Minibinder mutations against a Coriobacteriia DUF669 domain-containing protein

The target was a DUF669 domain-containing protein from Coriobacteriia.

Target sequence: MADNTELGEALDWDDEVSDEGGFTLLPAGTYPFEVAKVEKEYFEGSNKMAPCPRAAVTLNVLTDTGWVPLVDRLMLNTKTAWRVARFFESLGFEKEPNAEGKMVMRPHWNEIVGRQGWAKIKVRTYAKKDGGEGEANDVDTYLRPAEWPERPEPAQTSIPVHEQPAPAQPAHQSWDM

Starting minibinder sequence: QTPREANAQQARFVRRLKRVARREGAARARELKEAYLAELEREGTRNLELIGRYLELIIRRAAQ

In silico complex, binder last:
Amino acid sequence: MADNTELGEALDWDDEVSDEGGFTLLPAGTYPFEVAKVEKEYFEGSNKMAPCPRAAVTLNVLTDTGWVPLVDRLMLNTKTAWRVARFFESLGFEKEPNAEGKMVMRPHWNEIVGRQGWAKIKVRTYAKKDGGEGEANDVDTYLRPAEWPERPEPAQTSIPVHEQPAPAQPAHQSWDM
Amino acid sequence: QTPREANAQQARFVRRLKRVARREGAARARELKEAYLAELEREGTRNLELIGRYLELIIRRAAQ
Repeated sequence: MADNTELGEALDWDDEVSDEGGFTLLPAGTYPFEVAKVEKEYFEGSNKMAPCPRAAVTLNVLTDTGWVPLVDRLMLNTKTAWRVARFFESLGFEKEPNAEGKMVMRPHWNEIVGRQGWAKIKVRTYAKKDGGEGEANDVDTYLRPAEWPERPEPAQTSIPVHEQPAPAQPAHQSWDM
Repeated sequence: QTPREANAQQARFVRRLKRVARREGAARARELKEAYLAELEREGTRNLELIGRYLELIIRRAAQ
């Protein structure tokens, strides 16, 4: 723990400060999470993406050292809609046919707090304003229920674990938990 | 108990769980997991299913 101590380290008066605080960096890996909150934001745009709404989703990630908060920002833009759909799938929501029979994901923003899922989390390196390097966690991939690590099911059942609509997934209706 | 204390407790348990899984096997580690989950249940801890799934993943990875 090169830069994280229980007593903290004294700062000099000239030191820059960050509101990141007691930041915990997670090793890259697959972690369960619970959605702690979702907040509506607006992205003002950049040279790579038009202005758009975005969802700031705070995940409480369960780790070896306990619960760690992580914010993932989901851009509400046609280029990134697939990621929003994957996020809802990771919480157990299913796509449904629209009037034309195409499978689509309806928004569930008011139903996600307290829902649980699994995600692959990565470490991203970025350049600090002072020329050094920083590291942060990002969500790499939200996992569909069929991709979740094996459930703690003790039975040696031969039941296929692939997701089926409702009945093939007796334990997969977890979005109400 | 504070969130910091709860995290420290879990970190200590997870280290022990990994050690037991490696040296004594998955079945012994699962006995520890179940005892820990029972204690968390008595303390009113939420999310026992999620914690149980995570601990099981830890056991399987450590025992391989």

All structures and binding effects described here were predicted by computation and are not experimental results.

Round 1 tested Y54->F in helix 3 of the binder, and the calculation had essentially no preference between this variant and the starting design. Y54 had packed against target P32, L62, T63 and W118 and hydrogen-bonded to D64, including its backbone. Phenylalanine gave up those bonds and the W118 contact, but its ring still lay against target P32, L62, T63 and D64. The hydroxyl therefore appeared dispensable. The starting design remained the template, the best design so far, on which the next mutation was made.

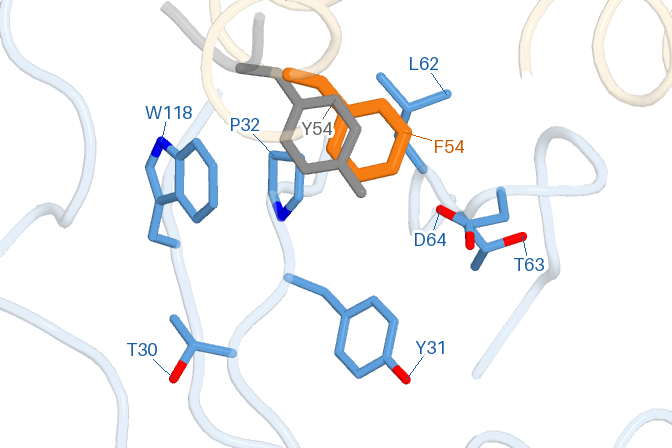
Y54->F, with the old side chain in gray, the new one in orange, and target residues including P32, L62, D64 and W118 in blue. Dashes in these pictures mark polar contacts in a single prediction; the discussion ignores those that don't recur across predictions.

In round 2, I58->P was strongly disfavored. Binder I58 had only grazed target D64, yet the variant could not be placed on the target with confidence. Proline lacks the backbone NH needed for helical hydrogen bonding, so it probably distorted helix 3, which carried much of the interface. The mutation was dropped.

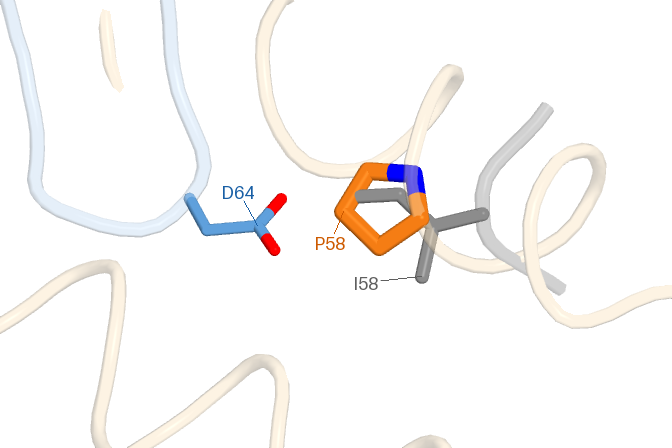
I58->P next to target D64.

Round 3 introduced Y54->I, which the calculation also disfavored by a wide margin. No reliable binding pose was predicted, and the template was kept. Isoleucine is hydrophobic, like the phenylalanine tolerated in round 1, but it is shorter and branches near the backbone. It likely could not cover the surface around target P32, L62 and T63 as a flat ring did.

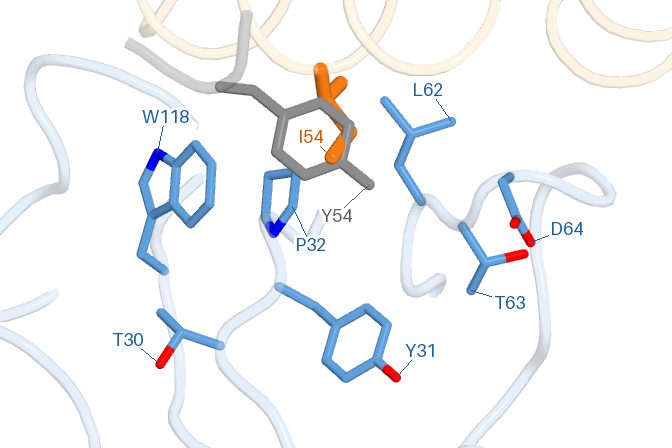
Y54->I with target P32, L62, T63, D64 and W118.

E56->D, in helix 3, was favored in round 4 and became the template. The glutamate had rested against target P152, whereas the shorter aspartate scarcely reached it, and the binder shifted on the target. The charge was unchanged and a contact was weakened, so the local contacts did not explain the gain.

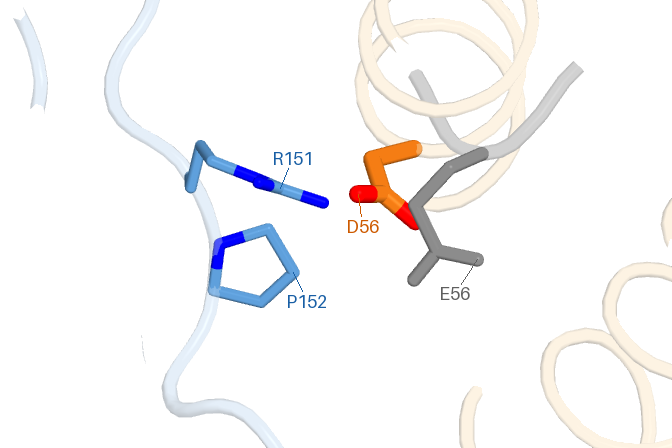
E56->D near target R151 and P152.

Round 5 combined L40->A/R53->M/Y54->A. The set was heavily disfavored and was discarded, with no dependable pose to inspect. Binder L40, in helix 2, had no consistent target contact, and R53 had packed against target R151 despite their shared positive charge. Y54->A removed the ring from the P32 and L62 patch and was the likeliest cause in light of round 3, although none of these mutations was tested alone.

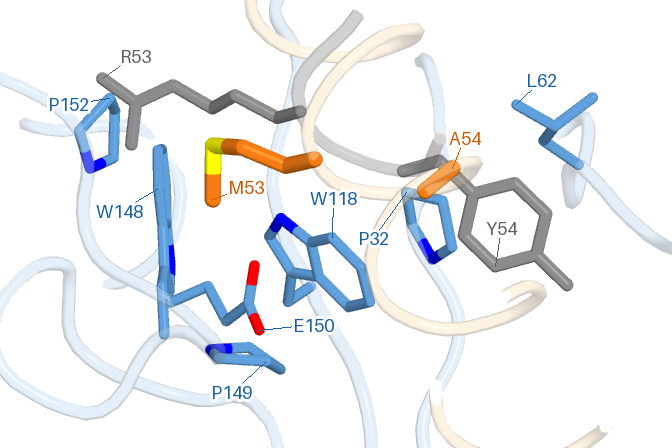
Y54->A and R53->M among target residues including P32, L62, W118 and P152.

The calculation disfavored L50->V/R60->Q, both in helix 3, in round 6. L50 had packed against target P32, W67 and Q116, and the smaller valine lost W67, although binder I51 met that residue in the shifted pose. R60 had hydrogen-bonded to the backbone of target E150, which glutamine hardly touched. Either shortened side chain could have been responsible, and neither was kept.

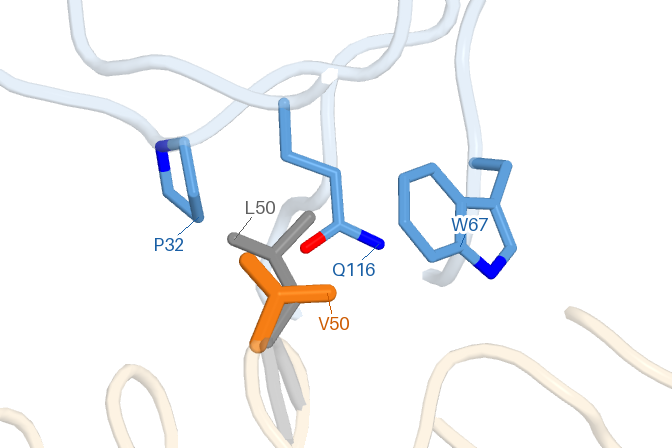
L50->V beside target P32, W67 and Q116.

Round 7 tried A11->L/R46->L/R61->Q, which was strongly disfavored and left the template unchanged. The variant's position on the target was uncertain. Binder A11, in helix 1, had sat against target T65, where leucine may have been too bulky. Replacing the loop residue R46 removed the charge that formed a salt bridge with target E34, while R61 had only brushed target T30. Crowding and the lost salt bridge were both plausible causes, but the round could not separate them.

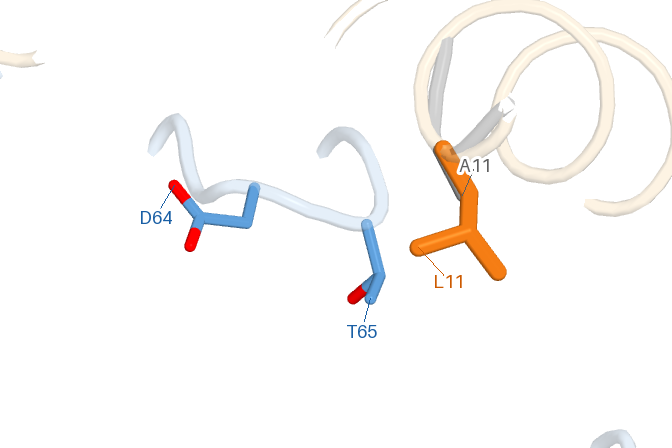
A11->L near target D64 and T65.

In round 8 the mutations were R53->Q/I58->P, and the calculation again sharply disfavored the variant, which was set aside without a credible pose. Glutamine would have removed the like-charge pairing between binder R53 and target R151. However, the proline had been enough to undo the predicted pose in round 2, so this result said little about position 53.

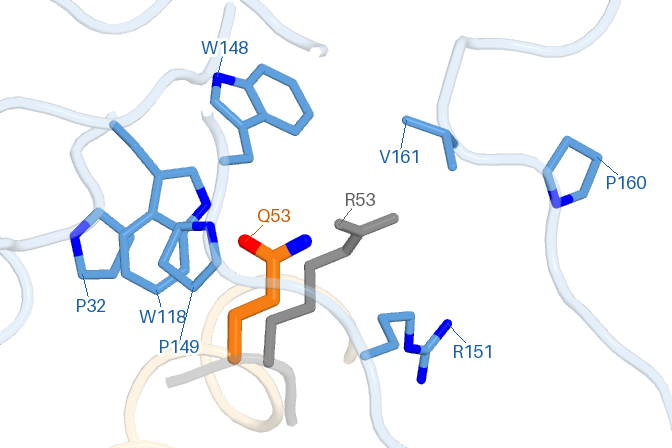
R53->Q with target residues including W118, W148, P149 and R151.

Round 9 returned to position 54 with Y54->S. It was strongly disfavored, yielded no well-defined complex and was not adopted. Serine retained a hydroxyl but had neither the reach of tyrosine toward target D64 nor its surface for packing on P32 and L62. This supported the inference that the ring was the useful part of the residue.

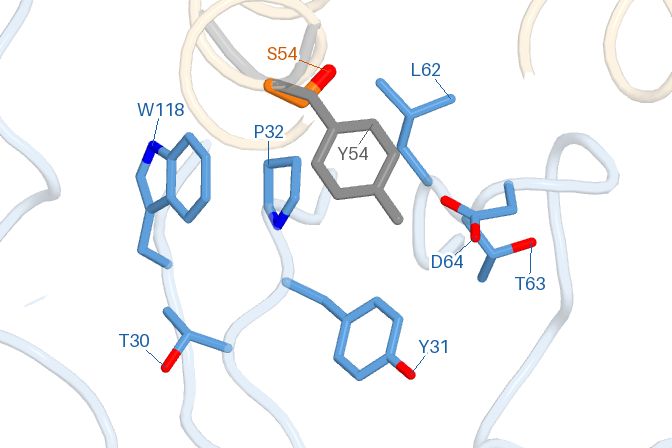
Y54->S with target P32, L62, T63, D64 and W118.

Y54->K followed in round 10 and was likewise heavily disfavored, so the template stayed as it was. Lysine could in principle have paired with target D64, but no trustworthy pose emerged. A flexible, charged chain was presumably a poor substitute for a ring against the largely nonpolar P32, L62 and W118.

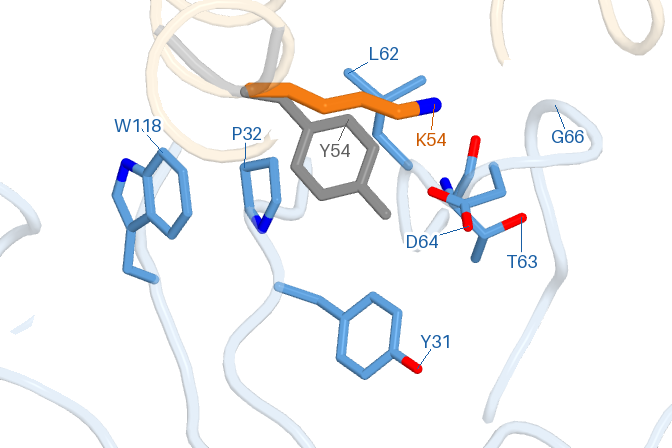
Y54->K with target residues including P32, L62, D64 and W118.

The calculation favored N47->S in round 11, and the mutation was carried forward. In the binder loop before helix 3, N47 had hydrogen-bonded to target E34 and Q116 and packed against W67. Serine kept the E34 bond and the W67 contact but lost Q116, and the pose moved. A smaller polar residue may have let the loop settle more comfortably against the target strands, though the contacts alone did not show why it was preferred.

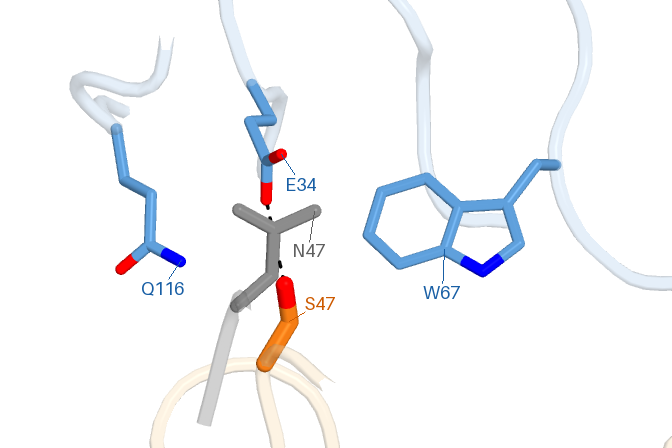
N47->S beside target E34, W67 and Q116.

Round 12 tested N7->Q in helix 1, which was disfavored and dropped. Asparagine had packed against both T65 and G66 in a target loop, while glutamine touched only T65. The two side chains carry the same amide, so the extra methylene probably made for a poorer fit against this loop.

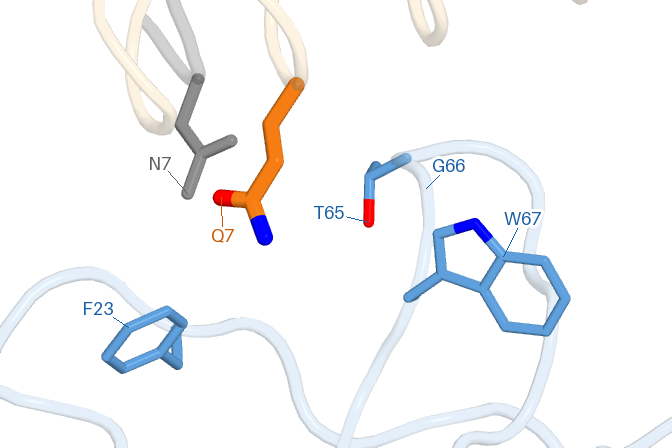
N7->Q near target T65, G66 and W67.

In round 13, Q10->F/G52->S was favored by the calculation and gave a new template. Q10, in helix 1, had hydrogen-bonded to the backbone of target T63. Phenylalanine instead packed against target L62, D64 and G66, trading a polar contact for broader nonpolar coverage. Position 52 had no persistent target contact before or after, though serine may have steadied helix 3 relative to the flexible glycine. As the pose shifted, binder R53 reached target W118, R60 regained a hydrogen bond to the E150 backbone, and N7 lost T65. F10 offered the more visible explanation, but its effect was not isolated.

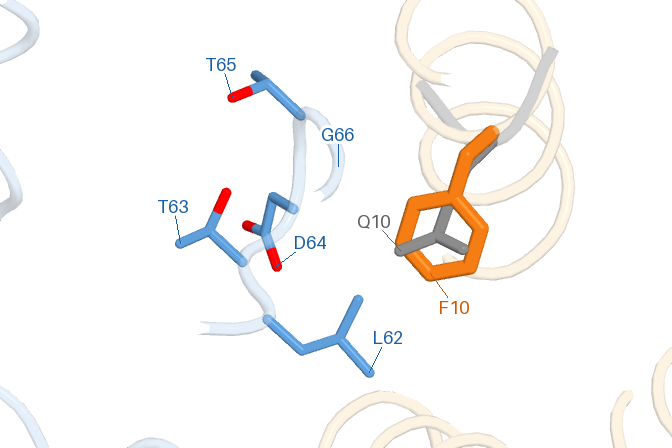
Q10->F with target L62, T63, D64, T65 and G66.

I51->A/D56->Y, both in helix 3, was strongly disfavored in round 14 and was not retained. I51 had packed against target L62, which alanine could barely reach. Tyrosine at 56 touched target P152, as the aspartate did in this template. The binder moved, losing the contact of F10 with target D64 and the bond from R60 to the E150 backbone. Reduced hydrophobic packing at 51, added bulk at 56, or both could have accounted for the result.

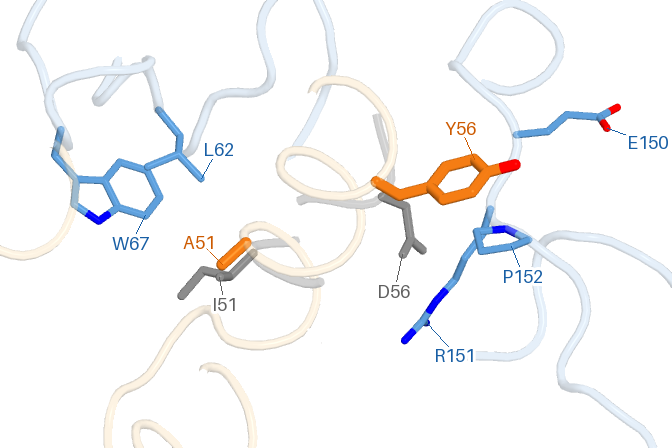
D56->Y and I51->A with target L62, W67, E150, R151 and P152.

Round 15 made A6->R/E49->D/Y54->F, and the calculation favored the combination, which was kept. Position 6, in helix 1, stayed clear of the target. E49, in helix 3, had only skimmed target R151, whereas D49 hydrogen-bonded to target Q116. F54 packed against target P32, L62, T63 and D64 without the tyrosine's hydrogen bonds, as in round 1. In the shifted pose, binder I51 moved from target L62 to W67. Binder R53 left target W118 and the like-charged R151, hydrogen-bonded to Q116 and packed against E150. Since Y54->F had been neutral in the starting design, the new polar contacts were a plausible source of the gain, but no single mutation could be credited.

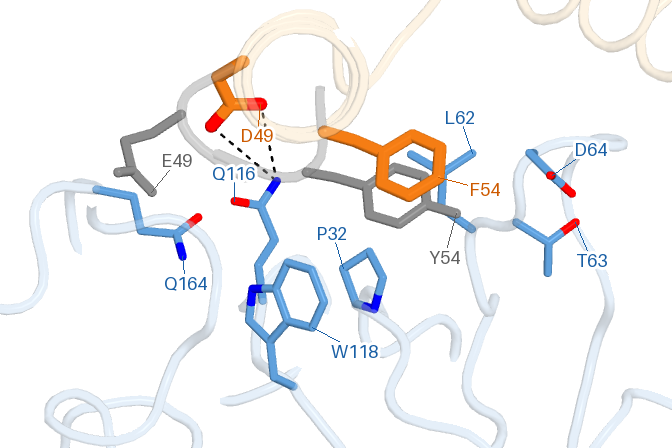
Y54->F and E49->D with target residues including P32, L62, D64 and Q116.

The round 15 design was the best overall. It carried A6->R/Q10->F/N47->S/E49->D/G52->S/Y54->F/E56->D, was strongly favored over the starting design, and had a confidently predicted interface.

Final sequence: QTPRERNAQFARFVRRLKRVARREGAARARELKEAYLAELEREGTRSLDLISRFLDLIIRRAAQ

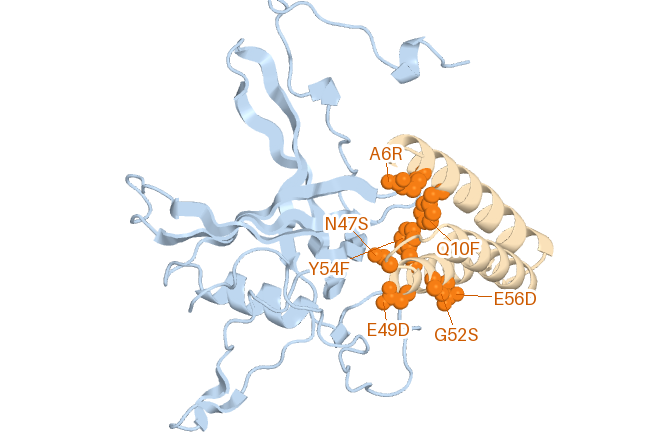
The final complex, with the target in pale blue, the binder in pale orange, and side chains that differ from the starting design as orange spheres.

Overall, the predictions favored an aromatic ring at binder position 54, against target P32, L62 and T63. Tyrosine and phenylalanine both served, while isoleucine, serine and lysine did not. The best design surrounded that ring with hydrophobic side chains: F10 on target L62 and the D64 to G66 loop, L50 and I51 on W67, and L57 on W118 and P149. Binder A11 and V14 added packing against target T65 and D64.

At the polar edges, the calculation preferred the shorter side chain tested at several binder positions: asparagine at 7, serine at 47 and aspartate at 56. Aspartate at 49, bonded to target Q116, was also part of a favored set. Basic binder residues met the target's acidic ones, with K18 at D64, R46 at E34, and R53 and R60 at E150, though their individual contributions were not established. The predictions argued most clearly against losing the ring at 54 or placing proline at 58 in helix 3. More tentatively, because these mutations came in combinations, they argued against shrinking L50 or I51, replacing R46 or R60 with neutral residues, and adding bulk at 11 or 56.